# Nanobody mutations against a polymorphic toxin type 50 domain-containing protein

The target was a polymorphic toxin type 50 domain-containing protein from Ruminococcus.

Target sequence: MPEKISGKSLISGADSGIIRDERIVNAVSAGEISLKLNPEKQNAHILSAPGYDPAENKSYFTISLEEIQEIVNQYYGTGEVTIGRNGIKNAKEYITVPYDLGVCVTKSGEILGKTNRFRVHYSKSRTHAVPAKKEEQE

Starting nanobody, numbered sequentially along the chain: QVQLVETGGGLVQAGGSLRLSCATSGFTVSSYIMGWYRQAPGKERELVASIRPSGITDYADSVKGRFTISRDNAKNTISLEMNSLKPDDTAVYYCNIVILTPRRKPNWGQGTQVTVSS

Here is the predicted structure of the unmutated complex.
Amino acid sequence: MPEKISGKSLISGADSGIIRDERIVNAVSAGEISLKLNPEKQNAHILSAPGYDPAENKSYFTISLEEIQEIVNQYYGTGEVTIGRNGIKNAKEYITVPYDLGVCVTKSGEILGKTNRFRVHYSKSRTHAVPAKKEEQE
Amino acid sequence: QVQLVETGGGLVQAGGSLRLSCATSGFTVSSYIMGWYRQAPGKERELVASIRPSGITDYADSVKGRFTISRDNAKNTISLEMNSLKPDDTAVYYCNIVILTPRRKPNWGQGTQVTVSS
Repeated sequence: MPEKISGKSLISGADSGIIRDERIVNAVSAGEISLKLNPEKQNAHILSAPGYDPAENKSYFTISLEEIQEIVNQYYGTGEVTIGRNGIKNAKEYITVPYDLGVCVTKSGEILGKTNRFRVHYSKSRTHAVPAKKEEQE
Repeated sequence: QVQLVETGGGLVQAGGSLRLSCATSGFTVSSYIMGWYRQAPGKERELVASIRPSGITDYADSVKGRFTISRDNAKNTISLEMNSLKPDDTAVYYCNIVILTPRRKPNWGQGTQVTVSS
């Protein structure tokens, strides 16, 4: 059993038939990005977390860090992946779930509403997710 | 290899009840957001109920209060109890892992037909 990812069973071999973006899968396996949410970065986007400051006008999750982590573990590589000029190390991925999980807020503090969509900001050690506007079509 | 087998459909009078079952293999249902979809003729497949690994459930407005999704971890099955059925509930019902992000859909089973006569 591969034990390189201590405390995580993300790669248990139970392939549910989910087709994942190979670039993301390979980058995770190679240690170039991590699925593990960085608590400090993530708490700034969780309404109930001690790191959330409403004066910063950040979009926020209404679910816990643990639930966000479960969703990321399940859905990584299944969404819309964007790889910019900095390469896979800073890949982003939009993921949609079947329930509202957060609220979008503009830089000026306008509350845009509930959302079931979020964006993962991949990193080697500071991966985090941010609620994103719903798509006009599913 | 993932397999999904839906059963329990049939013909029922309006106001009646049915219980659908989804036998799965190749993955652990409690590890994923699982859901029931339905597809009426000429319409898109739509998600009507889902259950999270935590056990929290979510429903489409059109079925809320009438349908109940449940999971049996020991049998690795998902069920849908449908009460107060209406002709508009007529469709083929499918279970699956819920993937709403575009173009990453899992394999579908054959589904089970539910027909509600008025």

All structures and binding outcomes were computed predictions, not measurements.

## 1. I33→L and L100→F

Binder I33, in CDR1, made a backbone hydrogen bond to target Q74 and contacted Y75 and P98; binder L100, in CDR3, lay against target T96, V97 and P98. The double mutant was a poorer predicted binder and was dropped. It could not be placed reliably, leaving the cause unclear.

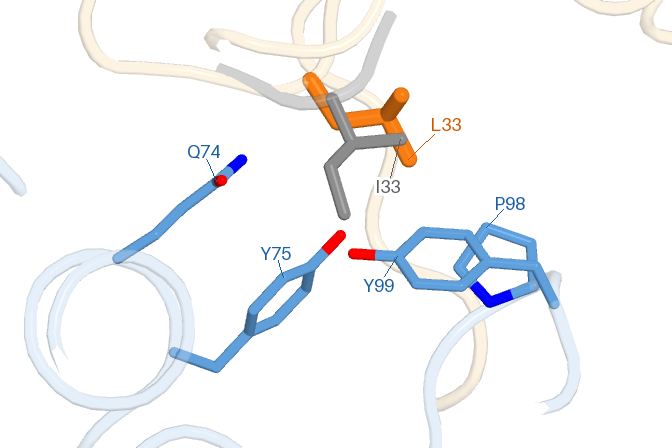
I33→L near target Q74, Y75 and P98, with the old side chain gray, the new one orange and target residues blue. Dashes in these pictures mark polar contacts in a single prediction; the text goes by what most predictions agree on, which may be fewer bonds.

## 2. D58→F

Binder D58, in CDR2, rested against target Y99. Phenylalanine was predicted to diminish binding sharply and was rejected. No dependable complex emerged; the site may not accommodate a large hydrophobic ring.

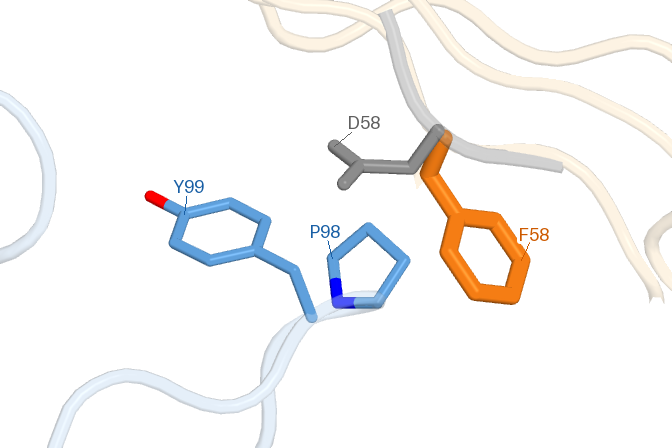
D58→F, overlaid on the parent pose, near target P98 and Y99.

## 3. S31→T and R104→N

Binder S31, in CDR1, grazed target Q74. Binder R104, in CDR3, formed a salt bridge with target D21, hydrogen-bonded to the G77 backbone and contacted T78. The pair was predicted to boost binding and entered the parent sequence.

T31 still only grazed Q74, whereas N104 contacted target I19 and hydrogen-bonded to its backbone. Binder R103 gained a hydrogen bond to the target G79 backbone. These bonds may have outweighed the lost contacts, although neither mutation could be credited alone.

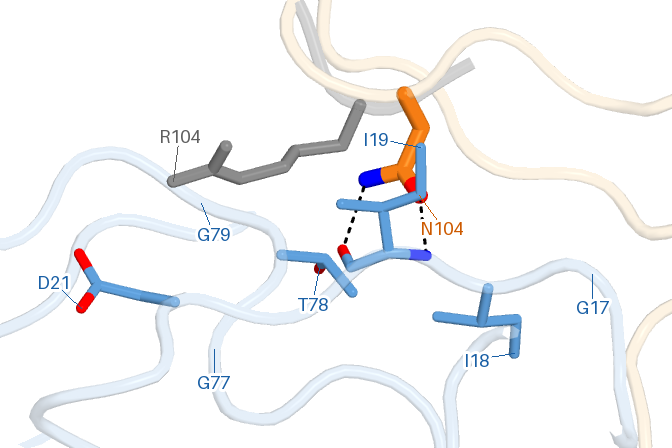
R104→N near target I19, D21, G77 and T78.

## 4. R52→H

Binder R52, in CDR2, lay against target Y99. Histidine gave a much poorer predicted binder and was not kept. Its placement was uncertain, but arginine's reach or charge may have mattered, since it had paired with target E67 in the starting complex.

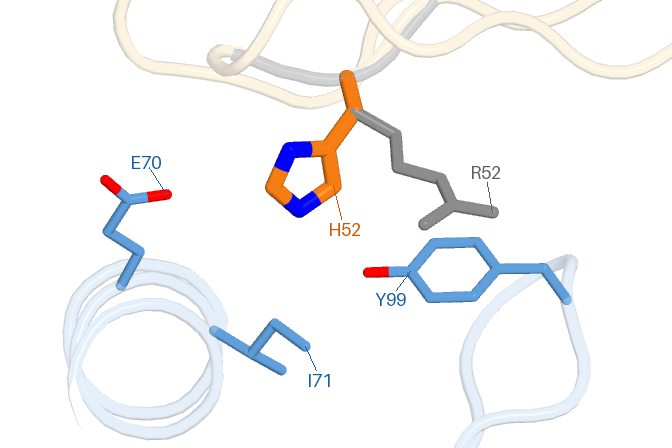
R52→H, overlaid on the parent pose, near target E70, I71 and Y99.

## 5. G26→L and F27→L

In CDR1, binder G26 lightly touched target D15 and S16, and binder F27 contacted S16. Predicted binding fell steeply, so the parent sequence stood. No reliable arrangement was found; losing glycine's flexibility or the aromatic ring could have disturbed the loop.

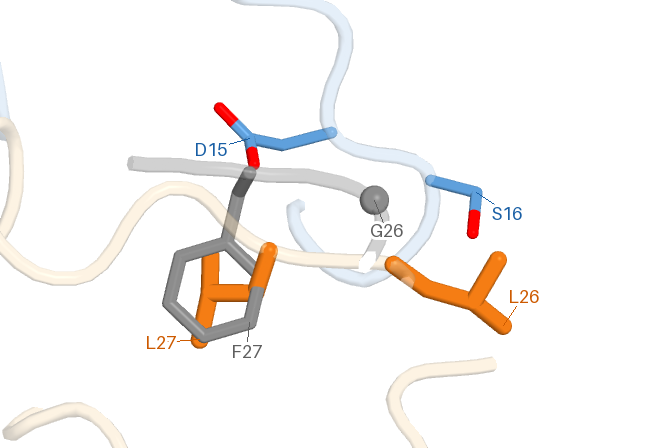
G26→L and F27→L near target D15 and S16.

## 6. I33→L and N104→R

Binder I33 contacted target Q74, Y75 and P98, with a backbone hydrogen bond to Q74, while binder N104 engaged target I19. This variant was a far poorer predicted binder and was discarded. Without a trustworthy complex, neither mutation could be singled out.

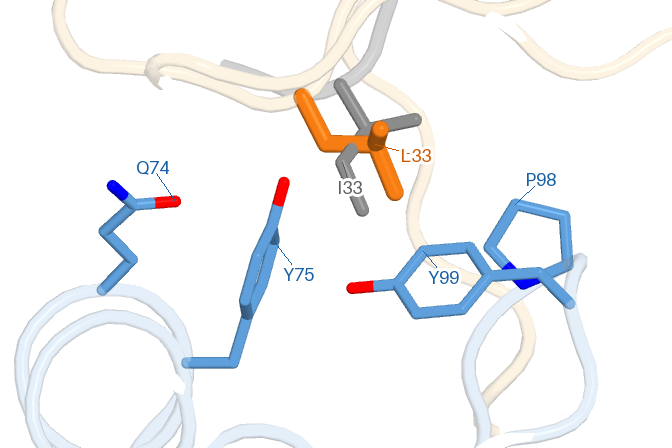
I33→L beside target Q74, Y75, P98 and Y99.

## 7. N104→R

This step changed only binder N104, which hydrogen-bonded to the target I19 backbone. The reversion was predicted to diminish binding greatly, and asparagine stayed. Although the variant could not be positioned reliably, the comparison favored asparagine over arginine and suggested that T31 alone had not produced the gain in step 3.

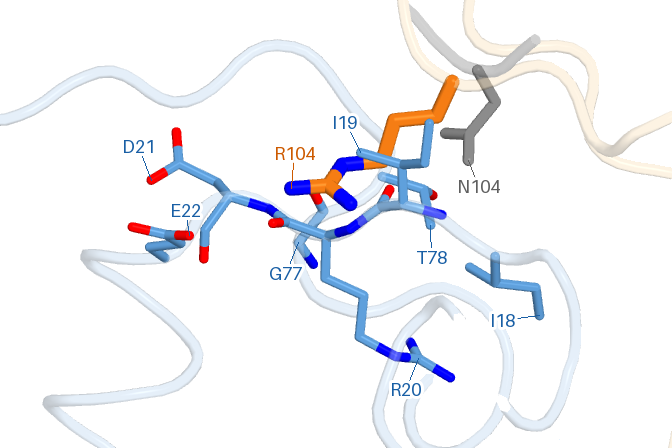
N104→R, overlaid on the parent pose, near target I19, D21 and T78.

## 8. P53→I

Binder P53, in CDR2, made marginal contact with target E70 and Q74. Isoleucine was predicted to boost binding strongly and joined the parent sequence.

I53 sat against target E70, perhaps because its branched side chain reached surface that proline could not. Binder Y32, L47 and T101 gained contacts with target Y75, P98 and G79, respectively, while some contacts with target S16 disappeared.

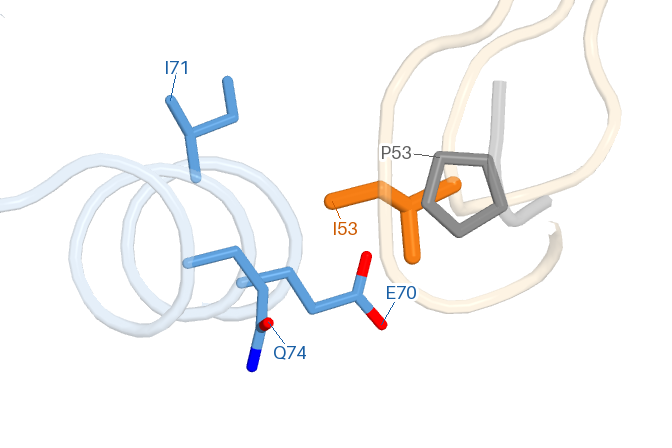
P53→I near target E70, I71 and Q74.

## 9. D58→S and I99→F

Binder D58 contacted target Y99, and binder I99, in CDR3, contacted target I18 and Y75. The pair made a much poorer predicted binder and was rejected.

S58 had no stable contact, F99 additionally reached target T78, and the nanobody shifted. Binder R103 gained a salt bridge with target D21 but approached the positive R23. That repulsion, the added bulk or the lost Y99 contact may have been costly.

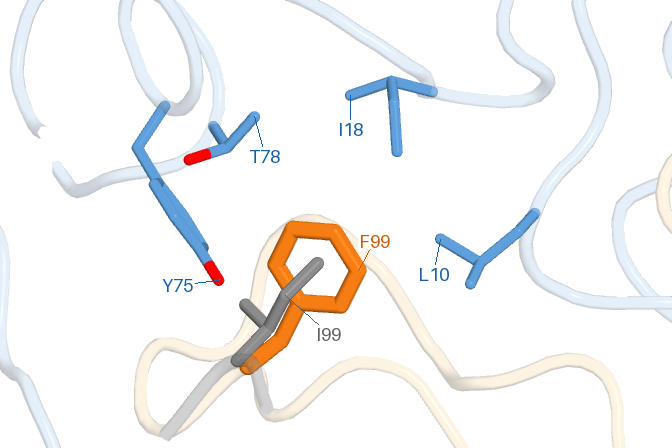
I99→F near target I18, Y75 and T78.

## 10. D58→I and N104→M

Binder D58 touched target Y99, and binder N104 hydrogen-bonded to the target I19 backbone. The hydrophobic replacements were predicted to diminish binding severely and were dropped. No credible complex resulted, though losing polar groups at either site was a plausible cause.

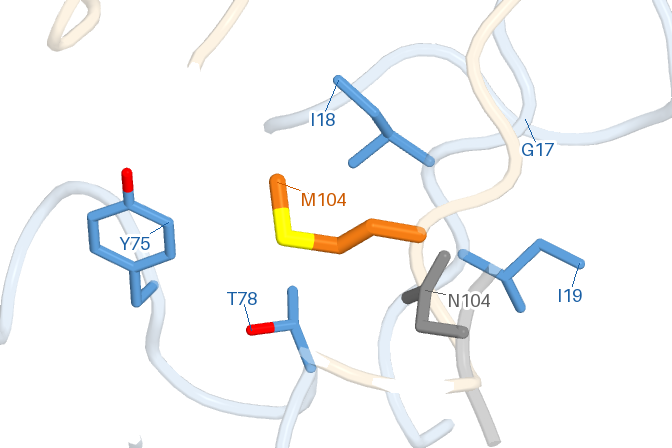
N104→M near target I18, I19 and T78.

## 11. Y32→R and I53→P

Binder Y32, in CDR1, lay against target I18, Q74 and Y75, and binder I53 against target E70. Predicted binding was far weaker, leaving the parent sequence unchanged.

In the shifted complex, R32 kept Q74 and formed a salt bridge with target D15 but lost I18 and Y75; P53 scarcely reached E70. The charge pair apparently could not replace the lost packing.

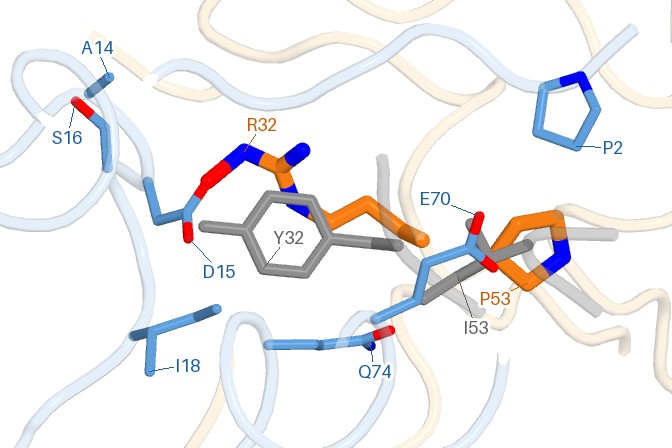
Y32→R and I53→P near target D15, I18, E70 and Q74.

## 12. F27→L and Y32→K

Binder F27 now only brushed target S16, while binder Y32 contacted target I18, Q74 and Y75. The result was a much poorer predicted binder and was set aside.

L27 had no lasting contact, K32 retained only Q74, and binder R52 lost a salt bridge with target E67. As in step 11, a flexible cation may have substituted poorly for tyrosine's ring, though neither step isolated that change.

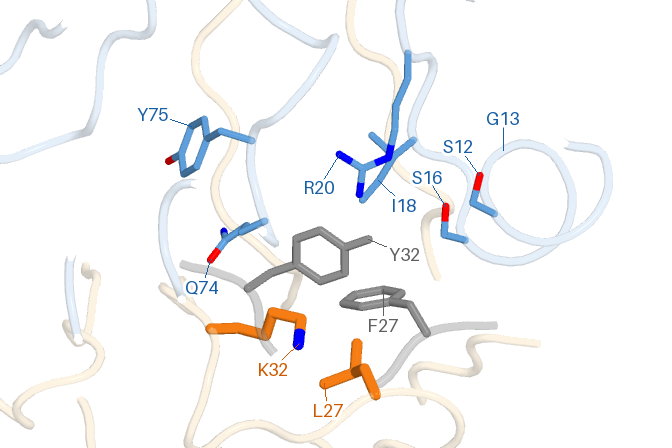
F27→L and Y32→K near target S16, I18, Q74 and Y75.

## 13. I99→G and N104→Y

Binder I99 contacted target I18 and Y75, and binder N104 engaged target I19. Together the mutations were predicted to boost binding, and both were carried forward.

G99 only skimmed target Y75 and T96, while Y104 spread across target I19, R20, D21 and T78. The nanobody shifted, bringing its F27 against target I18 and its G26 into a backbone hydrogen bond with target G17. Removing bulk at 99 may have permitted this fit while tyrosine broadened the contact, but their contributions were not separated.

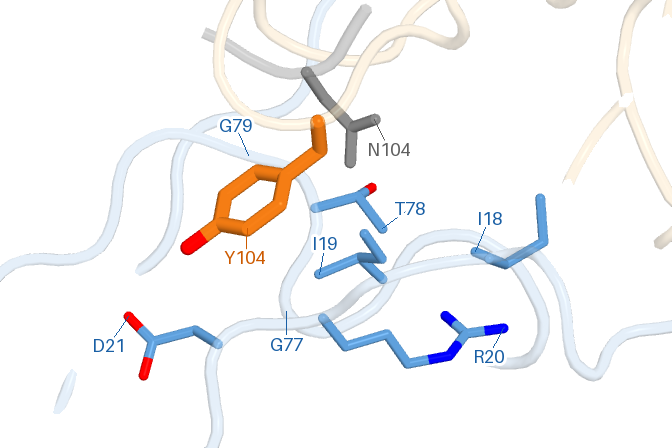
N104→Y near target I19, R20, D21 and T78.

## 14. F27→S

Binder F27 now contacted target D15 and I18 and shared a backbone hydrogen bond with A14. Serine was predicted to diminish binding markedly and was rejected.

S27 made no persistent contact, and binder G26 and T28 lost backbone hydrogen bonds to target G17 and D15, respectively. The ring had probably anchored this stretch of CDR1.

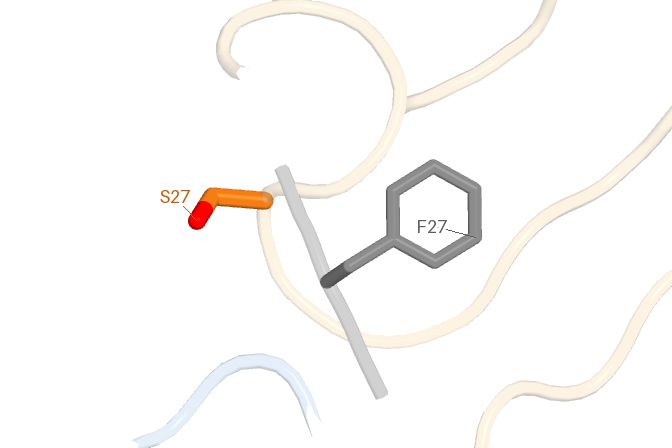
F27→S, with the parent overlaid on the new pose and no target residue close enough to draw.

## 15. I97→T and G99→H

In CDR3, binder I97 grazed target I18 and Y75, and binder G99 grazed target Y75 and T96. This far poorer predicted binder was not retained. Its position was unresolved; histidine may have crowded the interface, or threonine may have weakened the loop's hydrophobic support.

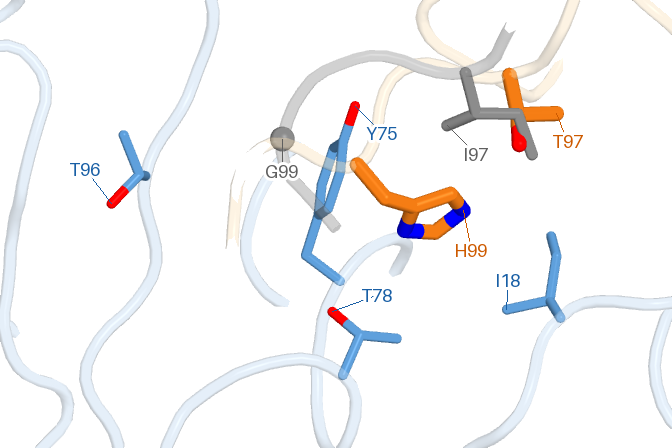
I97→T and G99→H near target I18, Y75, T78 and T96.

## 16. I53→T and D58→R

Binder I53 rested on target E70, while binder D58 only just reached target Y99. The mutations were predicted to diminish binding substantially, and neither was kept. No reliable complex was obtained, but reduced packing at 53 or charge reversal at 58 could have contributed.

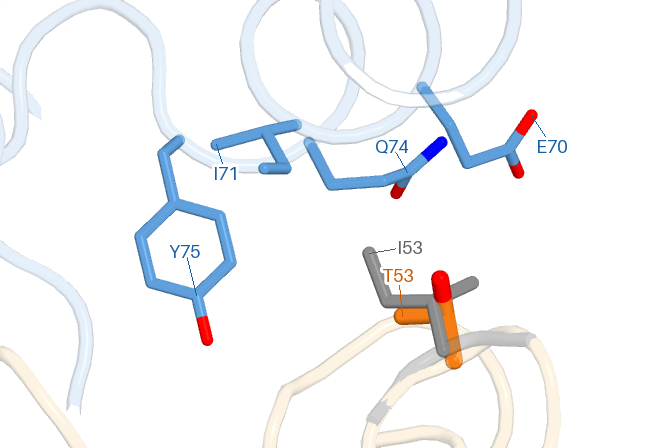
I53→T, overlaid on the parent pose, near target E70, I71 and Q74.

## 17. F27→D and T31→S

Binder F27 engaged target A14, D15 and I18, and binder T31 contacted target Q74. Predicted binding dropped sharply, and the parent sequence was retained. The geometry was uncertain, though removing the ring and introducing a negative charge near target D15 may both have been unfavorable.

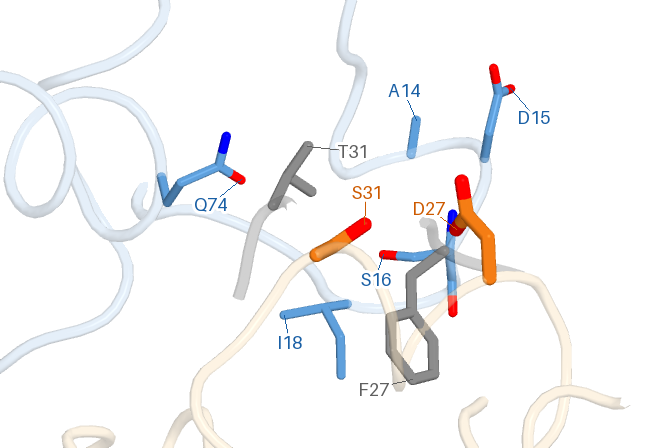
F27→D and T31→S near target A14, D15, I18 and Q74.

## 18. V98→F and Y104→L

Binder V98, in CDR3, contacted target P98 and made a backbone hydrogen bond to Y75; binder Y104 covered target I19, R20, D21 and T78. The variant was a much poorer predicted binder and was discarded.

F98 kept valine's interactions and added target T96 and V97, whereas L104 lost R20 and D21. Reduced coverage at 104 or crowding at 98 may have been responsible.

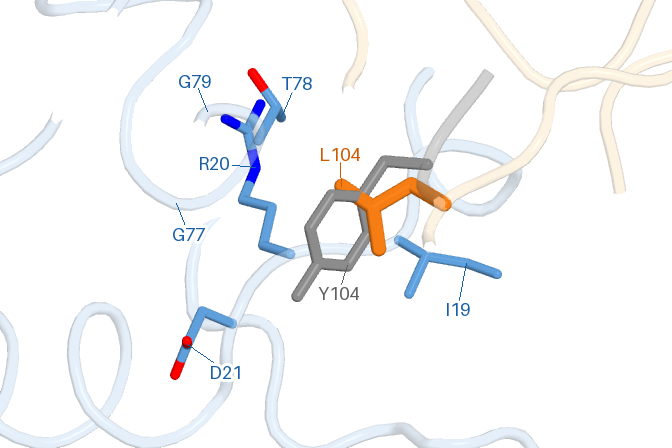
Y104→L near target I19, R20, D21 and T78.

## Best design and target preferences

The best design came from step 13. It carried S31→T, P53→I, I99→G and R104→Y and was a far better predicted binder than the starting nanobody, with a confidently modelled interface.

Final sequence: QVQLVETGGGLVQAGGSLRLSCATSGFTVSTYIMGWYRQAPGKERELVASIRISGITDYADSVKGRFTISRDNAKNTISLEMNSLKPDDTAVYYCNIVGLTPRYKPNWGQGTQVTVSS

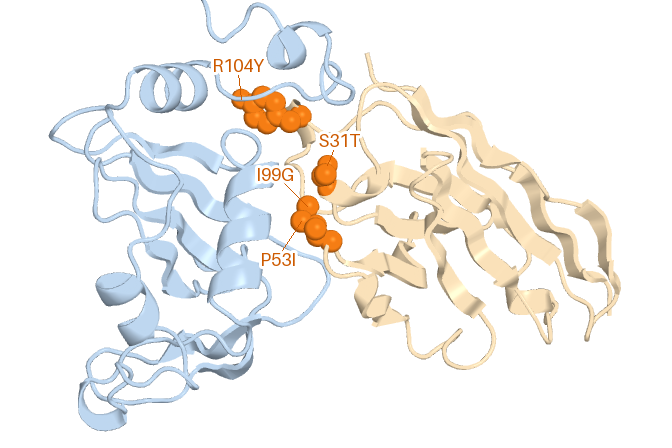
The final complex, with the target pale blue, the binder pale orange and side chains differing from the start as orange spheres.

The predictions favored aromatic side chains along target D15–D21: binder F27 against D15 and I18, binder Y32 bridging that loop to helical Q74 and Y75, and binder Y104 spanning I19–D21 and T78. Backbone hydrogen bonds from binder G26, F27, T28, I33, V98 and T101 supported this packing. Aliphatic binder I33, L47, V98 and L100 covered the surface around target Y75 and P98. In CDR2, the predictions preferred arginine at 52, beside target Y99, and isoleucine at 53, beside target E70. Glycine at binder 99 was favored in combination with Y104.

The predictions argued against removing the binder's aromatic rings, shortening R52 to histidine or replacing D58, although much of that evidence came from paired mutations. Salt bridges to target D15 or D21 were not enough to secure better predicted binding; close packing and backbone hydrogen bonds appeared to matter more.